# Shaping a nanobody against a DUF3240 protein

A tryptophan stands out among the charged side chains and glycines of a mostly helical site on the target, a DUF3240 domain-containing protein from Hyphomicrobiales.

Target: MQIVEVFLPLDTGSGIPIEPEIIEGIVGGLADRFGGATAFTRAPADGLWKQGATMQKDRILIIEVMVSELDQGWWKKYRTKLEREFEQDEVLIRVTSCRTI

Starting nanobody: EVQLVESGGGLVQPGGSLRLSCAASGFNFLKSEMSWVRQAPGKGLEWVATIFSALKDGDYVDSVKGRFTISRDNAKKSLYLQMNSLRAEDTAVYYCAKYQGEYDELGSRGQGTLVTVSS

A model of the two together, with the target as the first chain:
């Protein structure tokens, strides 16, 4: 099993806010494709970098899915579409190995 | 019940344009990955383009890149295919299809709309 995490920045000061409808569609589509998905927001935790950076970027949207097999080709294409949709140079997708009970 | 109704096909000269439409009902359109597939006379089904759930940008078979644009209108629950610079090899019945995850059955497509590119 692998956990796939998609990190999307939520900005109030540097770009157009992401419409809730789009968030719901992305999460729902991933849930339908992979049998479940979870979305949550996370504030930055690194205090050292907070002192060197502005306080403008408060939240990251994390969409989490669990997959039995990672289709790297599909995820690379999906990342590219997310980068275009959110006008990001790079969208982080993190994969972590796991097991379930 | 999933229902997909394609329209907008017709006879067009090479170099011309057509816009296909697909009216969708019976499922959550916004959350659905949608595709256009086509079947030329005497040939099998060919994937043409896919648009991911909620996203505006699509993926295309190489033969149509730069000429075809897939799009969706979530409020109208409609899928579109703008076809420009049409060629004779684009002649086919075009089908709107919904991806269903663990099973991708042809039964999740409409009856099709015929596009004929001929001088």
């Amino acid at each position: 099993m692998q956990i796939v995490e998609v990190f999307l920045p939520l900005d109030t000061g540097s770009g157009i806010p992401i419409e809730p409808e789009i968030i719901e569609g992305i999460v729902g589509g991933l849930a339908d494709r992979f049998g479940g998905a979870t979305a949550f927001t996370r504030a930055p935790a690194d205090g050292l970098w907070k002192q060197g950076a502005t306080m403008q970027k408060d939240r990251i949207l994390i969409i989490e899915v669990m997959v039995s097999e990672l289709d790297q080709g599909w995820w690379k294409k999906y990342r590219t579409k997310l980068e275009r949709e959110f006008e990001q140079d790079e969208v982080l997708i993190r994969v972590t190995s796991c097991r379930t009970i | 019940e999933v229902q997909l109704v394609e329209s907008g096909g017709g006879l067009v000269q090479p170099g011309g344009s057509l816009r296909l439409s697909c009216a969708a009902s019976g499922f959550n359109f916004l959350k659905s990955e949608m595709s256009w597939v086509r079947q030329a006379p005497g040939k099998g089904l060919e994937w043409v383009a896919t648009i991911f759930s909620a996203l505006k940008d699509g993926d295309y078979v190489d033969s149509v890149k730069g000429r075809f644009t897939i799009s969706r209108d979530n409020a109208k629950k409609s899928l579109y295919l703008q076809m420009n610079s049409l060629r004779a090899e684009d002649t086919a019945v075009y089908y709107c299809a919904k991806y269903q995850g663990e099973y991708d059955e042809l039964g999740s497509r409409g009856q099709g709309t015929l596009v004929t590119v001929s001088s």

Each binding verdict comes from a computed assessment of predicted structures, not from measurement. Numbering is sequential along each chain, and mutations always refer to the nanobody. The starting design is the first current lead.

## Trial 1

Problem: Is S53T/G58P/Y99D affinity-enhancing, affinity-reducing or affinity-neutral?

Solution: Strongly affinity-reducing, by prediction. No reliable complex emerges. Proline may disrupt the backbone hydrogen bond from binder G58 to target K81, while Y99D removes a ring that rests against target R33.

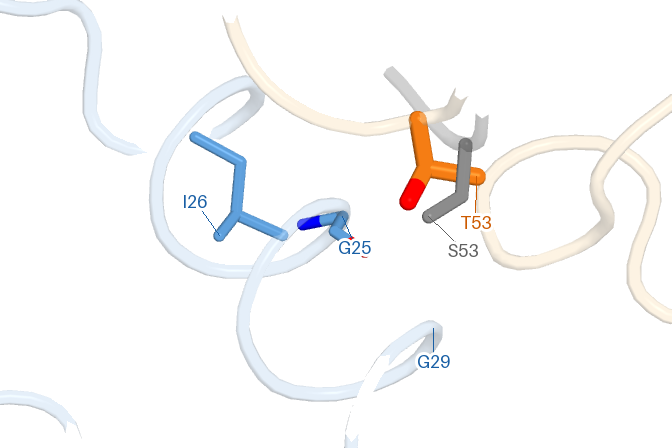
S53T overlaid on the lead's pose near target G25, I26 and G29, with the old side chain gray, the new orange and the target's residues blue. The close-ups each come from a single predicted structure, whose polar contacts are dashed; the text goes by what most predictions agree on, which may be fewer bonds.

## Trial 2

Problem: Does E33T/L55V/G58T/Y99S strengthen binding?

Solution: No, predicted binding gets much weaker. The pose is uncertain, but the binder gives up both the glutamate and the tyrosine that engage target R33. Valine may also be too short to replace binder L55 among target I26, Y78, K81, L82 and E85.

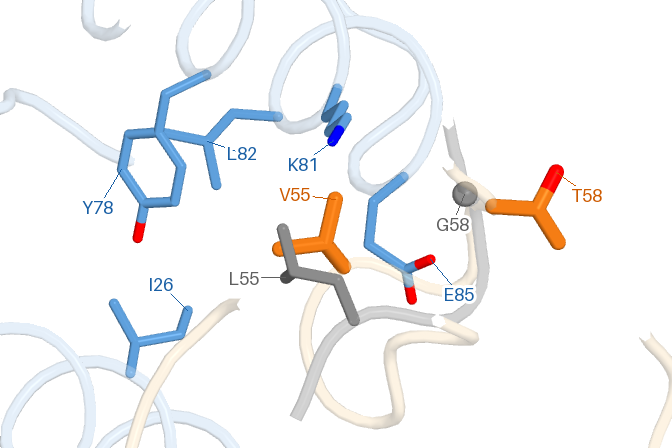
L55V/G58T with target I26, Y78, K81, L82 and E85.

## Trial 3

Problem: Does K31V/D57E/G58Q damage binding?

Solution: It does; modelled binding suffers badly. In the current lead, D57 forms salt bridges with target K81 and R84. Lengthening it while replacing the flexible glycine next door may distort CDR2, though no dependable structure confirms this.

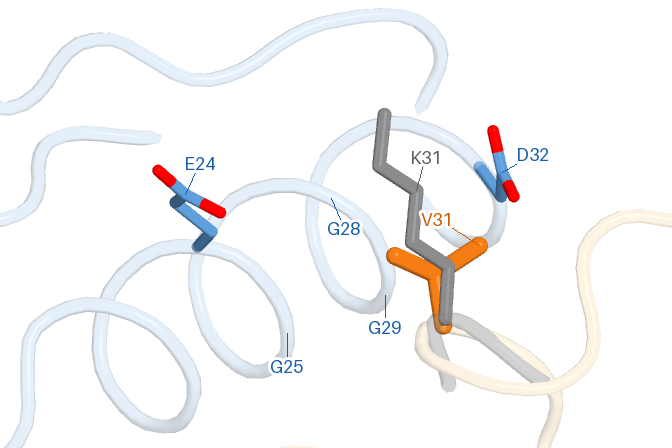
K31V overlaid on the lead's pose near target E24, G28 and D32.

## Trial 4

Problem: True or false: A54Y/L55M/D57K changes the current lead's binding very little?

Solution: False; predicted binding deteriorates sharply. The nanobody cannot be placed reliably. Lysine probably turns attraction to target K81 and R84 into repulsion, and tyrosine may not fit where alanine meets target I22 and G25.

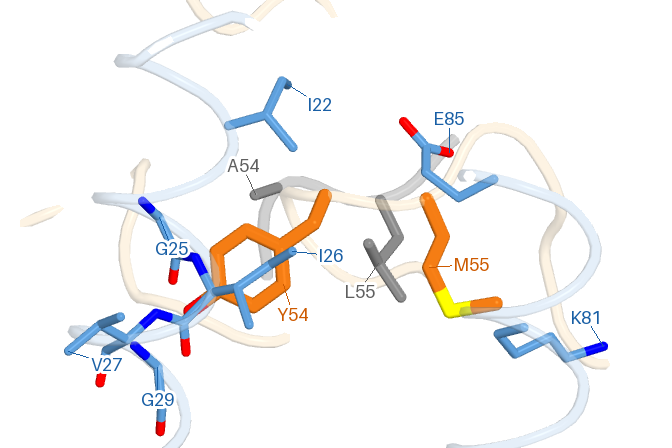
A54Y/L55M overlaid on the lead's pose near target I22, G25, I26 and K81.

## Trial 5

Problem: Is E33D/F52I/S53F worth making?

Solution: Probably not; binding is predicted to fall. With the pose unresolved, explanations are tentative. F52I removes a ring lying against target W74, Y78 and K81, and S53F may crowd the helix around target G25.

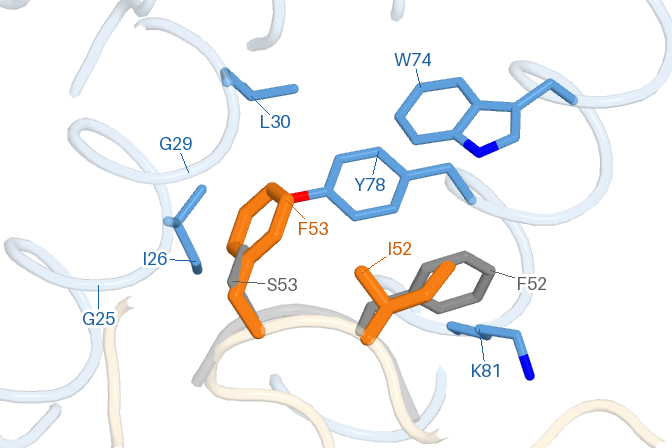
F52I/S53F with target G25, I26, W74, Y78 and K81.

## Trial 6

Problem: Is F52Y/S53A/A54G/D57E affinity-enhancing, affinity-reducing or affinity-neutral?

Solution: Affinity-enhancing, by prediction, so this becomes the current lead. Binder Y52 keeps the aromatic packing and adds a hydrogen bond to target W74, while the small binder A53 settles against target G25. Binder G54 only grazes the surface.

Binder E57 retains the salt bridge to target R84, and binder D59 switches its bridge from target K77 to K81. Backbone hydrogen bonds to target K81 and E85 are lost. No single mutation can take the credit.

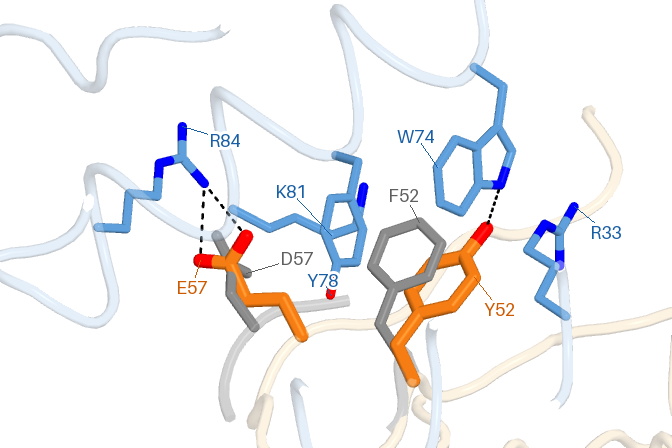
F52Y/D57E with target W74, Y78, K81 and R84.

## Trial 7

Problem: Does L30F/E33R/G54N/D59S strengthen binding?

Solution: No, computed binding gets far weaker. No convincing complex forms. The acids that pair with target R33 and K81 are both gone, and the new arginine probably repels target R33.

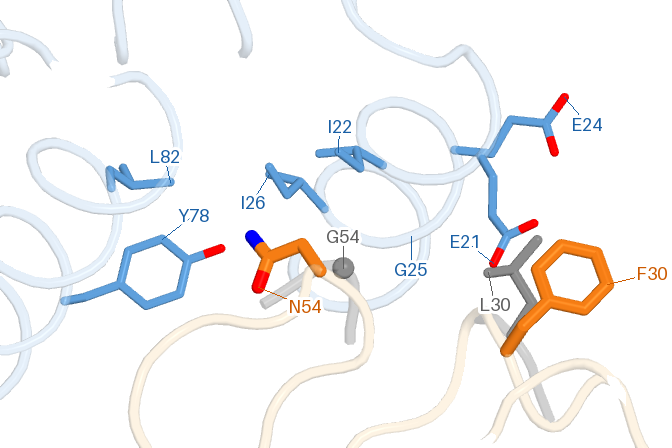
L30F/G54N overlaid on the lead's pose near target E21, I22, G25 and I26.

## Trial 8

Problem: Does L30F/S32G/E33R damage binding?

Solution: It does; predicted binding suffers severely. The placement is again uncertain. Charge reversal opposite target R33 is a plausible cause, but L30F, beside target E21, also recurs from the previous trial.

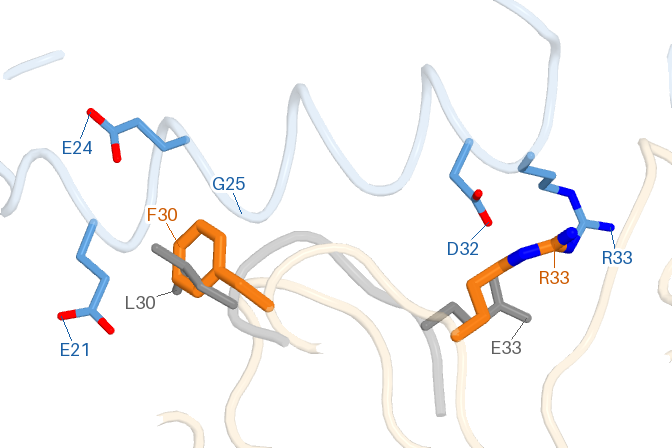
L30F/E33R with target E21, E24, D32 and R33.

## Trial 9

Problem: True or false: K31F/Y52W/Y99L/G101I leaves binding much the same?

Solution: False; modelled binding deteriorates. Binder W52 preserves the packing but loses the hydrogen bond to target W74, suggesting that tyrosine's hydroxyl is useful. K31F gives up contact with target E24 and a backbone bond to target G29, while Y99L lets go of target R33.

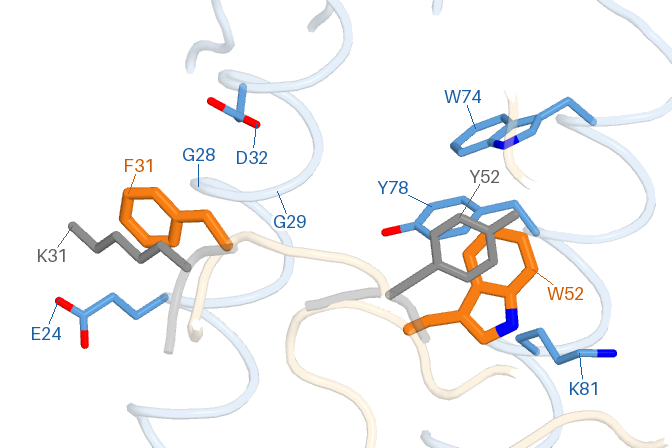
K31F/Y52W with target E24, G28, G29, W74 and Y78.

## Trial 10

Problem: Is K31T/E33A/Y99I worth making?

Solution: Probably, yes. A gain in binding is predicted, and this becomes the current lead. Binder T31 still lies against target G28. Target R33 loses its salt bridge with binder E33 and its packing with binder Y99, but gains backbone hydrogen bonds with binder E102. The smaller side chains may let CDR3 settle differently. Binder L30 also reaches target G25, while binder Y52 leaves target Y78.

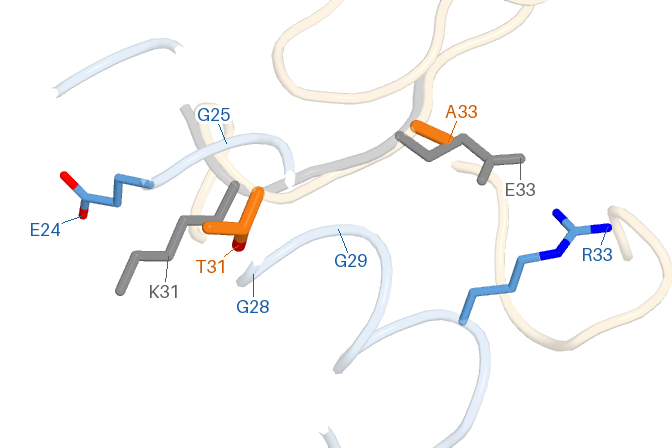
K31T/E33A with target E24, G28, G29 and R33.

## Trial 11

Problem: Is L30K/T31I/Y52V affinity-enhancing, affinity-reducing or affinity-neutral?

Solution: It is predicted to be affinity-reducing. Y52V loses both the packing and the hydrogen bond at target W74, and binder E102 drops a backbone bond to target R33. New contacts, including a salt bridge from binder K30 to target E24, apparently cannot compensate.

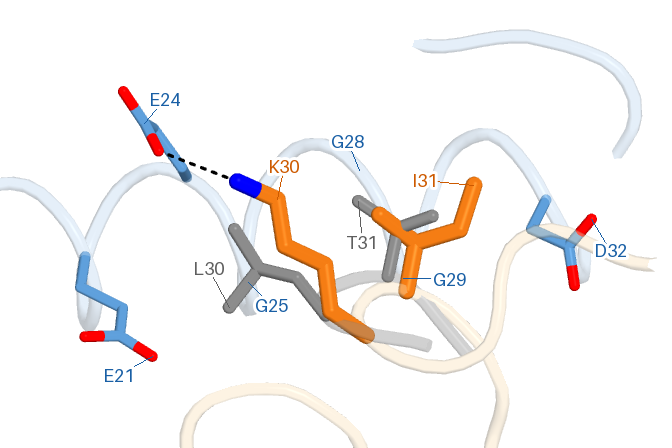
L30K/T31I with target E21, E24, G28 and D32.

## Trial 12

Problem: Does T31E/A33R/E57D/Y103S strengthen binding?

Solution: No, predicted binding gets much weaker. The new arginine presses against target R33, bringing positive charges together, and repulsion looks likelier now that L30F is absent. The shorter binder D57 keeps its salt bridge to target R84 but loses the accompanying packing.

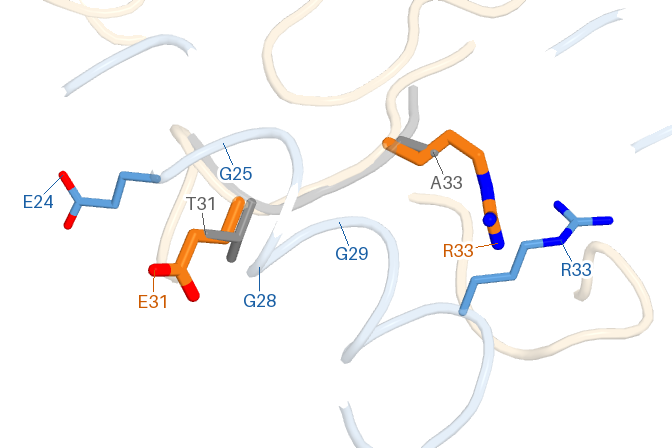
T31E/A33R with target E24, G28 and R33.

## Trial 13

Problem: Does T31S/L55W/E102D damage binding?

Solution: It does; computed binding suffers greatly. No trustworthy pose results. Tryptophan may overfill the leucine's niche between target I26 and Y78, and shortening binder E102 may disturb its hold on target R33 and F34.

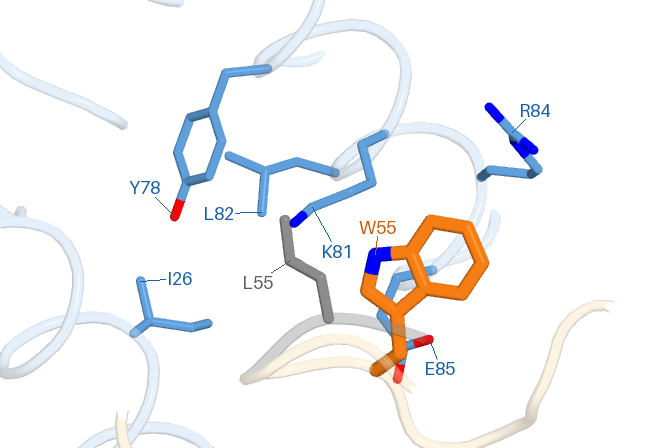
L55W with target I26, Y78, K81 and E85.

## Trial 14

Problem: True or false: K56S/Y103N/G107V changes binding very little?

Solution: False; predicted binding improves, making this the current lead. Binder S56 keeps the backbone bond to target E85 and trades lysine's packing for another hydrogen bond, a natural role for a hydroxyl beside an acid.

Binder N103 and V107 make no lasting target contact, so any contribution is probably indirect. Nearby, binder Q100 gains a hydrogen bond to target D32, although binder N74 loses one to target E21.

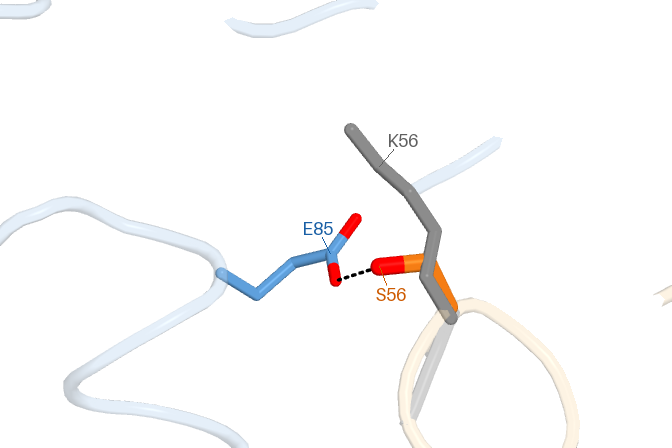
K56S with target E85.

## Trial 15

Problem: Is A53L/G58A/E102D worth making?

Solution: Probably not; binding is predicted to fall steeply. The complex is too uncertain to interpret. Leucine may be too bulky against target G25, and the other mutations could unsettle CDR2 or the CDR3 contacts with target R33.

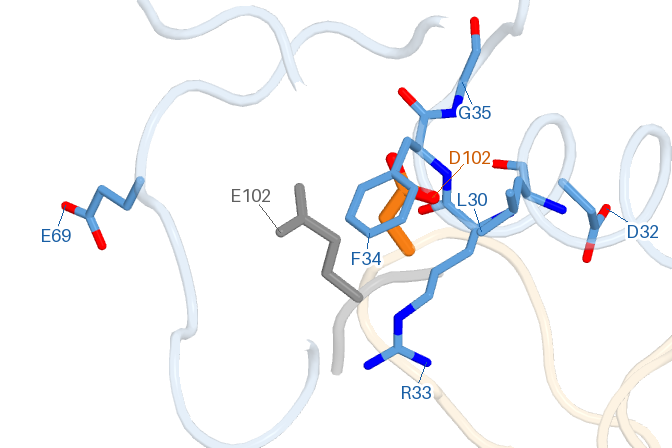
E102D overlaid on the lead's pose near target D32, R33 and F34.

## Trial 16

Problem: Is T31Q/E57L/I99H affinity-enhancing, affinity-reducing or affinity-neutral?

Solution: Strongly affinity-reducing, by prediction. Binder L57 touches target R84 but lacks the charge for a salt bridge, and binder Q100 loses its hold on target D32. Contacts at binder positions 31 and 99 hardly change.

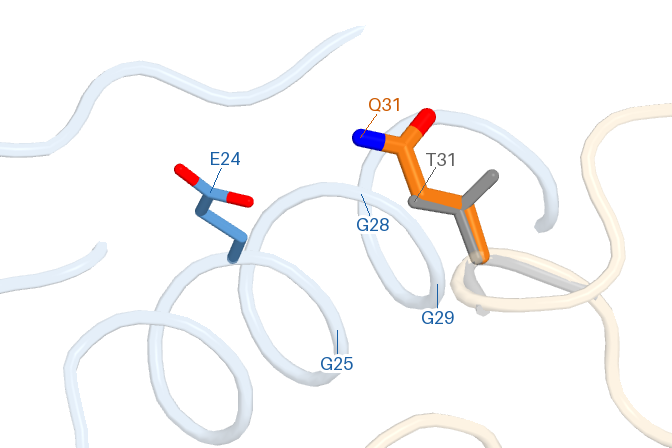
T31Q with target E24, G25, G28 and G29.

## What this target wants

The best design comes from trial 14 and is predicted to bind far better than the start. It carries K31T/E33A/F52Y/S53A/A54G/K56S/D57E/Y99I/Y103N/G107V.

Final nanobody: EVQLVESGGGLVQPGGSLRLSCAASGFNFLTSAMSWVRQAPGKGLEWVATIYAGLSEGDYVDSVKGRFTISRDNAKKSLYLQMNSLRAEDTAVYYCAKIQGENDELVSRGQGTLVTVSS

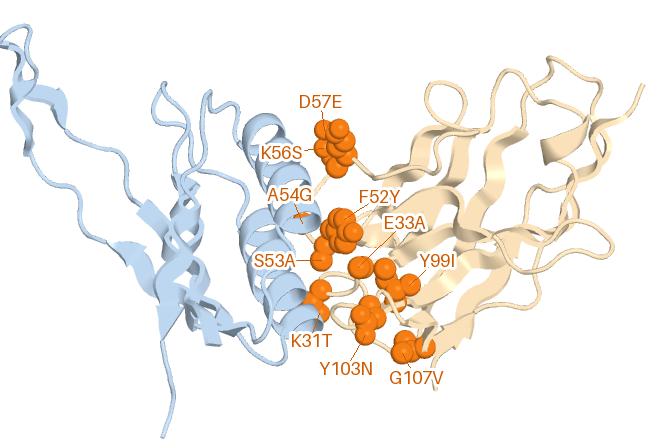
The final complex, with the target pale blue, the binder pale orange and side chains that differ from the start as orange spheres.

In the binder's CDR2, the predictions favor tyrosine at 52 for target W74, small residues at 53 and 54 beside target G25, and leucine at 55 between target I26 and Y78. Serine at 56 suits target E85, and acids at 57 and 59 complement target R84 and K81.

In CDR1, binder L30 and T31 cover the helix around target G25 and G28. In CDR3, polar Q100 bonds to target D32, while binder E102 and D104 hold target R33 through backbone bonds and a salt bridge, respectively.

The predictions disfavor arginine at binder position 33, losing the ring at 52 or the acid at 57, adding bulk at 53 or 54, replacing binder L55 or G58, and shortening binder E102. Every mutation comes with others, so these preferences remain inferences.